# An antibody Fv against a Thermoprotei transcriptional regulator

The target was a transcriptional regulator from Thermoprotei, or possibly one domain of it.

Target sequence: MGLVSSLSDKVAEVLSSKTRVKILKLLCEHGSLNISAIVRLTKLNHKVVKKGLQYLIEQGVIYEISLGRVKTYRLNPANPVARVIYELFTS

Starting Fv sequence: VH: QVQLQQPGAELVKPGASVKLSCKASGYTFTKYFMNWVKQRPGQGLEWIGNILERFDYTNYNERFKSKATLTVDTSSSTAYMQLSSLTSDDSAVYYCARLGIISPSYDYWGQGTLVTVSA VL: EIVMTQAAPSVPVTPGESVSISCRSSKSLSDSIVGSLLYWFLQRPGQSPQLLIYRVSNRASGVPDRFSGSGSGTAFTLRISRVEAEDVGVYYCLQLYSTRLTFGAGTKLELK

All structures and binding outcomes here were predictions, with no experimental measurements behind them.

## CDR-L1 and CDR-H2

After mutation of D to G at position L:31, the binder was predicted to bind about as before. (H: and L: mark the heavy and light chains, each numbered sequentially; unprefixed residues are the target's.) L:D31 had packed against L7 and S8 and hydrogen-bonded to S8. Glycine only grazed S8, and H:I102 lost contact with V84. The contacts did not explain why these losses were tolerated. The starting design remained the parent, the best design so far.

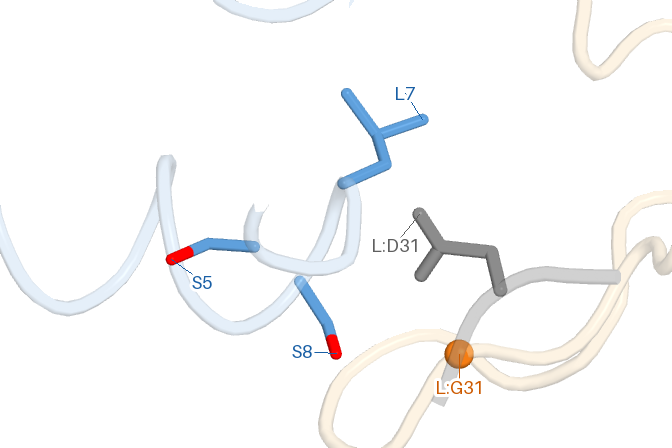
D to G at position L:31, with the old side chain in gray, the new in orange, and target S5, L7 and S8 in blue. Each close-up shows one of several predicted models, with close polar atoms joined by dashes; the text counts only contacts that most of the models share.

Predicted affinity went down for the variant combining R to T at position H:54 with F to Y at H:55. In the parent, H:R54 hydrogen-bonded to the backbone of C28 and E29, while H:F55 lay against G31, R74, L75, P77 and Y86. The variant could not be placed reliably, leaving the cause unresolved, and was dropped.

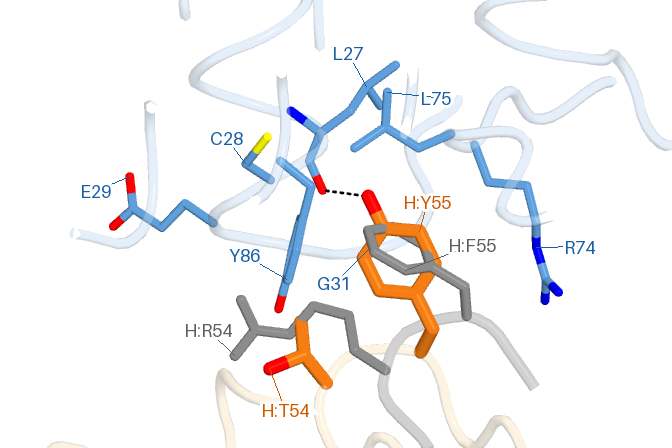
R to T at H:54 and F to Y at H:55, near target C28, E29, R74 and Y86.

## The surfaces around P77 and V84

Per the model, L to F at position H:52, Y to F at H:57, I to L at H:101 and V to I at L:34 together probably enhanced recognition of the target. H:F52 kept its predecessor's contacts with P77 and Y86, as did H:F57 with P77 and A78. H:L101 added V84 to its packing against R83, although H:I102 lost V84. Where valine had only brushed S8, the larger L:I34 reached L7, S8 and V84.

Elsewhere, H:F33 met P77, H:D56 formed a salt bridge with R74, and the L:L96 backbone hydrogen-bonded to R83. Fuller burial of nonpolar surface was a plausible cause, but no single mutation could be credited. All four entered the new parent.

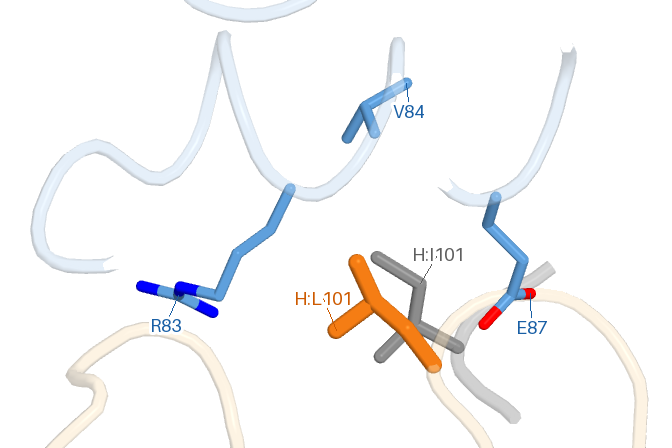
I to L at H:101, beside target R83, V84 and E87.

The predicted verdict on I to L at position H:102 was a gain. Both residues packed against E87 and hydrogen-bonded to it through their backbone, but leucine also reached L88. Branching one carbon farther out probably let it meet this hydrophobic neighbor. The mutation was carried forward.

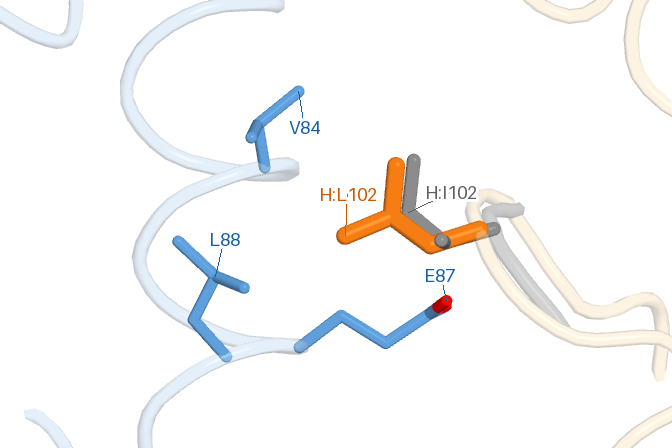
I to L at H:102, beside target V84, E87 and L88.

After mutation of F to W at position H:52, D to E at H:56, D to E at L:31 and I to Q at L:34, the binder was expected to bind far more loosely. No dependable pose emerged. The set enlarged a ring against P77 and Y86, lengthened the acids facing R74 and S8, and put a polar amide where isoleucine had met L7 and V84. Any of these might have spoiled the fit, and the parent was retained.

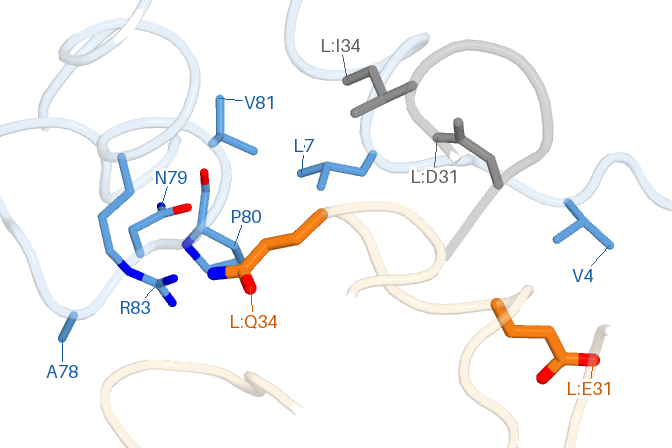
D to E at L:31 and I to Q at L:34, overlaid on the parent's pose near target L7, P80 and R83.

## The C28 to G31 segment

Predicted affinity went up for the variant with R to L at position H:54. Leucine gave up the hydrogen bonds to the C28 and E29 backbone but kept the packing against G31 and Y86. Those bonds may not have repaid the cost of immobilizing a flexible, charged side chain and stripping away its water. This variant became the parent.

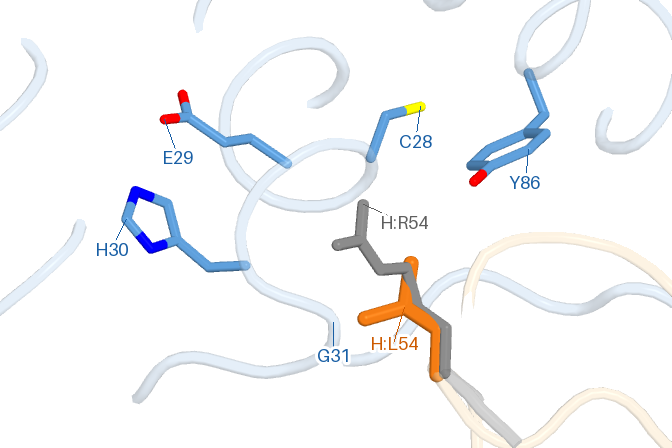
R to L at H:54, near target C28, E29, G31 and Y86.

Per the model, K to R at position H:31 with T to V at L:99 probably enhanced recognition. H:R31 kept lysine's backbone hydrogen bond to Y86 and also bonded to the C28 and E29 backbone, the partners that H:54 had released. L:V99 packed against A78 and R83 as threonine had, with a methyl replacing the hydroxyl. Either change could have helped, and both were kept.

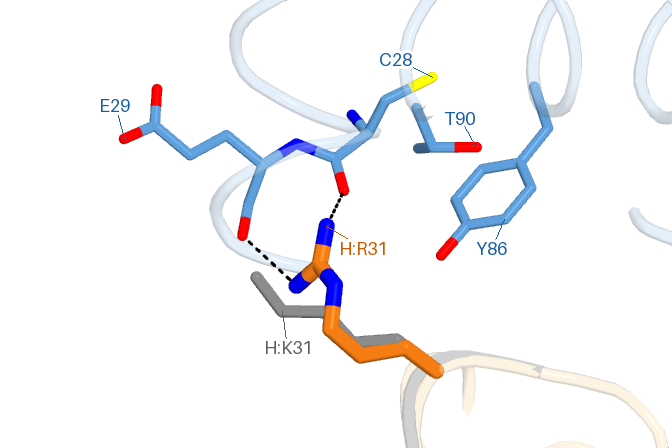
K to R at H:31, near target C28, E29 and Y86.

## Polar side chains facing S8, R74 and E87

For D to N at position L:31, the predicted verdict was a loss. Aspartate had hydrogen-bonded to the S8 side chain and the backbone of L7 and S8, whereas asparagine merely packed against S6. L:I34 also lost L7, and L:V99 lost R83. Since glycine had been tolerated in an earlier parent, a shift in the surrounding light-chain contacts seemed a better explanation than the missing charge alone. Aspartate stayed.

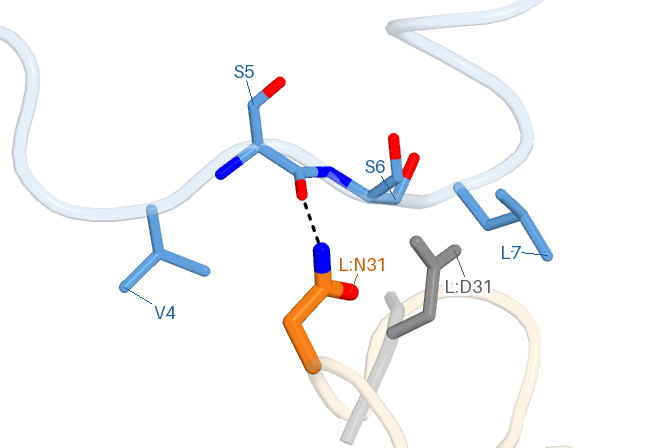
D to N at L:31, with the parent overlaid on the variant's pose near target S5, S6 and L7.

After mutation of D to Y at position H:56, the binder was predicted to bind about as before. The salt bridge to R74 gave way to packing against the same residue. Aromatic rings associate well with arginine, so one interaction may have compensated for the other. The parent was unchanged.

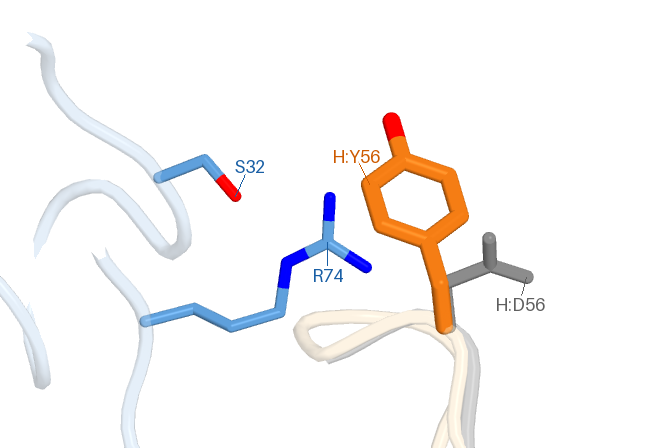
D to Y at H:56, near target S32 and R74.

Predicted affinity went down for the variant with S to P at position H:103. Serine had made only a glancing contact with E87, proline made no consistent contact, and nearby H:L101 lost V84. Proline restricts the backbone and lacks an amide hydrogen, so it may have disturbed the CDR-H3 shape that presented the two leucines. It was not adopted.

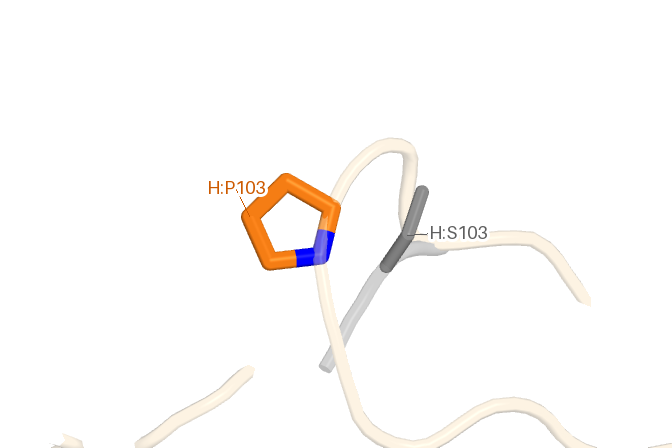
S to P at H:103, with no target residue close enough to be drawn.

## Side chains around P77, R83 and Y86

Per the model, F to P at position H:52, L to I at H:54, L to M at H:101 and S to M at L:98 probably impaired recognition severely. The three heavy-chain residues had covered G31, P77, Y86 and the helix from R83 to E87, while L:S98 had scarcely met R83. Proline might have distorted CDR-H2, but without a trustworthy pose the cause remained open. The set was discarded.

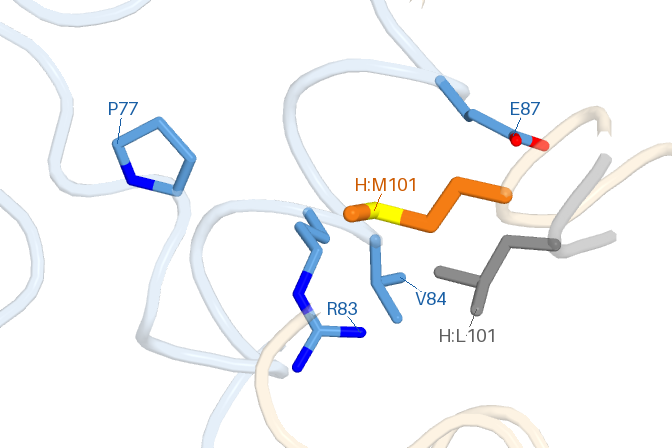
L to M at H:101, overlaid on the parent's pose near target R83, V84 and E87.

The predicted verdict on F to Q at position H:33 with F to W at H:55 was a large loss. H:F33 had packed against P77 and R83, and glutamine held neither. Tryptophan kept most contacts of H:F55, trading G31 for R83. Meanwhile, H:R31 lost its bonds to C28 and E29, and H:F57 lost A78. Removing one ring and enlarging another probably unsettled neighboring loops, and neither mutation was kept.

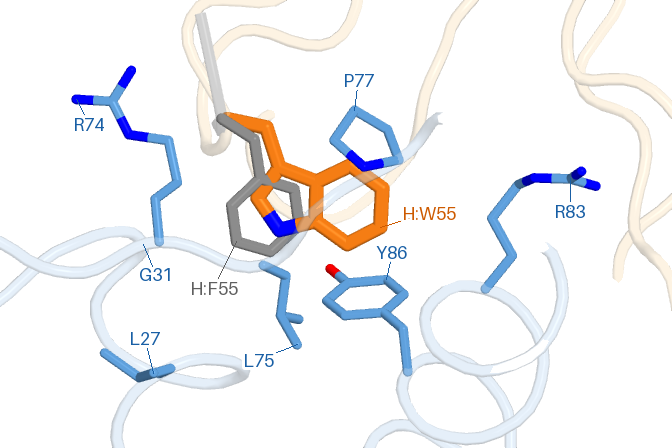
F to W at H:55, among target R74, L75, P77, R83 and Y86.

After mutation of R to K at position H:31, F to Y at H:57, Y to H at L:97 and S to D at L:98, the binder was predicted to bind more loosely. Lysine kept only the backbone bond to Y86, and histidine kept the backbone bond to R83 but lost tyrosine's packing on P80. Contacts at H:57 and L:98 were unchanged. The H:D56 salt bridge and the packing of H:L101 on E87 also disappeared. These scattered losses may have added up, and the parent stood.

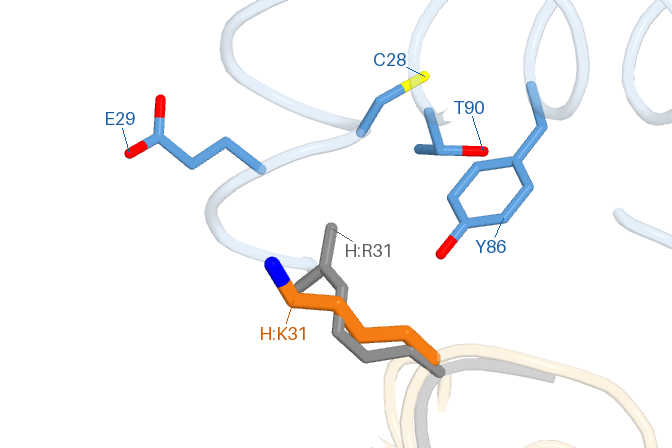
R to K at H:31, near target C28, E29 and Y86.

## CDR-H1, CDR-H2 and CDR-L1

Predicted affinity stayed about the same for the variant with F to M at position H:55 and I to L at L:33. Methionine reproduced the phenylalanine's contacts, including the backbone hydrogen bond to R74, which suggested that a flexible nonpolar chain could replace the ring. L:L33 still packed against S8, while L:I34 lost L7 and gained a backbone bond to S8. The parent was retained.

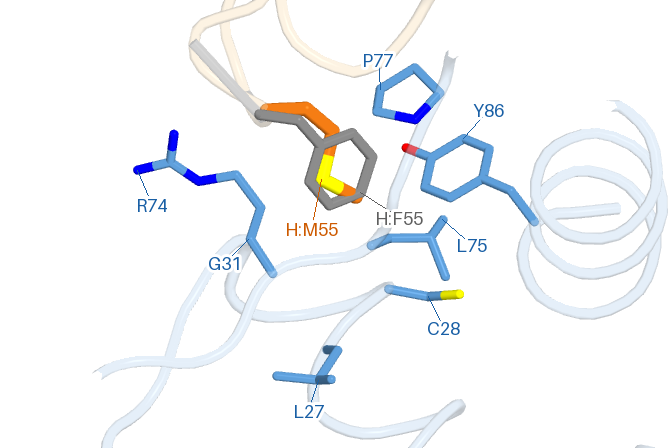
F to M at H:55, among target G31, R74, L75, P77 and Y86.

Per the model, F to M at position H:52 with I to N at L:33 probably impaired recognition. Here methionine kept Y86 but lost P77. Asparagine added a hydrogen bond to S8, and the H:S103 backbone gained one to E87. However, H:F33 lost R83, H:L101 lost its packing on E87, and L:I34 lost L7. The new bonds apparently did not offset the thinner packing, and the pair was dropped.

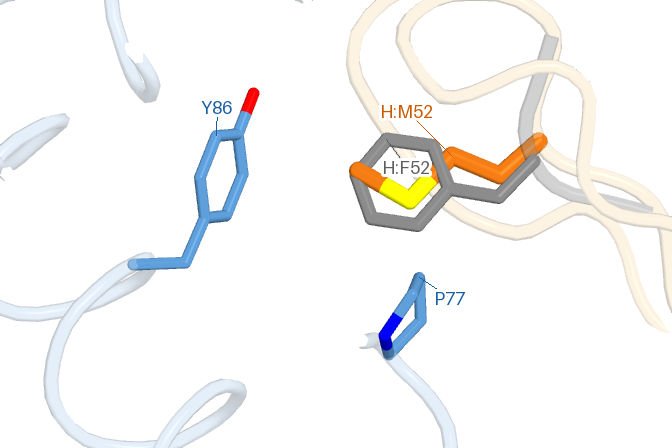
F to M at H:52, beside target P77 and Y86.

For R to F at position H:31, the predicted verdict was a loss. The backbone bond to Y86 survived, but a phenyl ring could not donate hydrogen bonds to C28 and E29. As a lone mutation, it supported the inference that those bonds were useful when made from H:31. Arginine stayed.

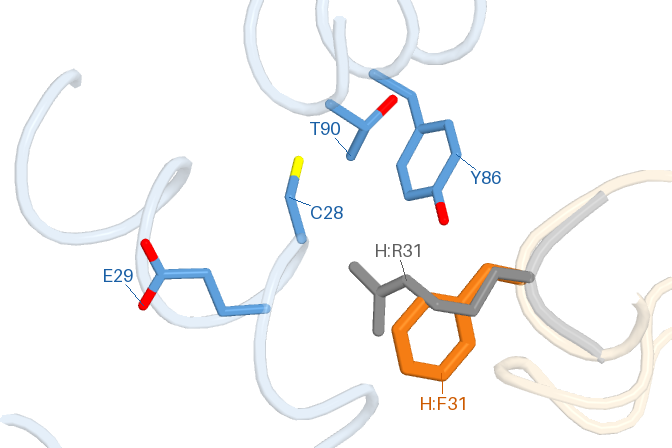
R to F at H:31, near target C28, E29 and Y86.

## What the predictions favored

The best design was the parent established by K to R at H:31 and T to V at L:99. It also carried the adopted H:F52, H:L54, H:F57, H:L101, H:L102 and L:I34. It had a confidently modelled interface and was predicted to bind far better than the starting Fv.

Final Fv sequence: VH: QVQLQQPGAELVKPGASVKLSCKASGYTFTRYFMNWVKQRPGQGLEWIGNIFELFDFTNYNERFKSKATLTVDTSSSTAYMQLSSLTSDDSAVYYCARLGLLSPSYDYWGQGTLVTVSA VL: EIVMTQAAPSVPVTPGESVSISCRSSKSLSDSIIGSLLYWFLQRPGQSPQLLIYRVSNRASGVPDRFSGSGSGTAFTLRISRVEAEDVGVYYCLQLYSVRLTFGAGTKLELK

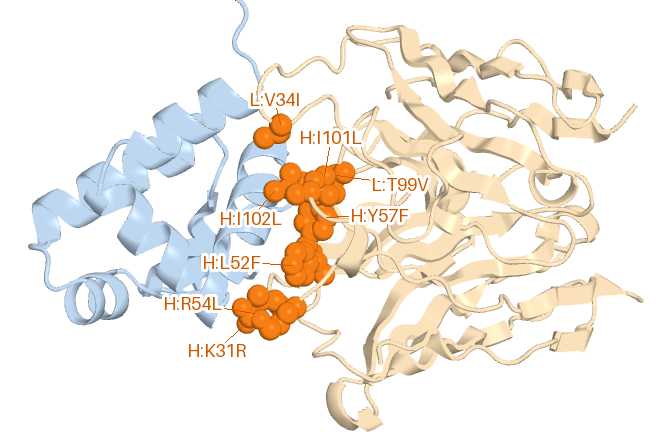
The final complex, with the target pale blue, the binder pale orange, and side chains differing from the start as orange spheres.

The predictions favored broad nonpolar coverage around P77 and Y86, supplied by phenylalanines at H:33, H:52 and H:57, leucine at H:54, and phenylalanine or possibly methionine at H:55. Along the helix from R83 to L88, they favored leucines at H:101 and H:102 with their backbones bonded to E87. The light chain extended this coverage with isoleucine at L:34 against L7 and V84, tyrosine at L:97 against P80, and valine at L:99 against A78.

Polar needs were more local. The C28 and E29 backbone was best served by arginine from H:31 rather than H:54, and R74 accepted either aspartate or tyrosine at H:56. Aspartate suited L:31, although glycine was tolerated in the starting design.

The clearest substitutions to avoid were asparagine at L:31, proline at H:103 and phenylalanine at H:31, each predicted to weaken binding on its own. Combinations that put tryptophan or proline into CDR-H2, or glutamine in place of a nonpolar contact, fared worst in the predictions, although their individual effects were never separated.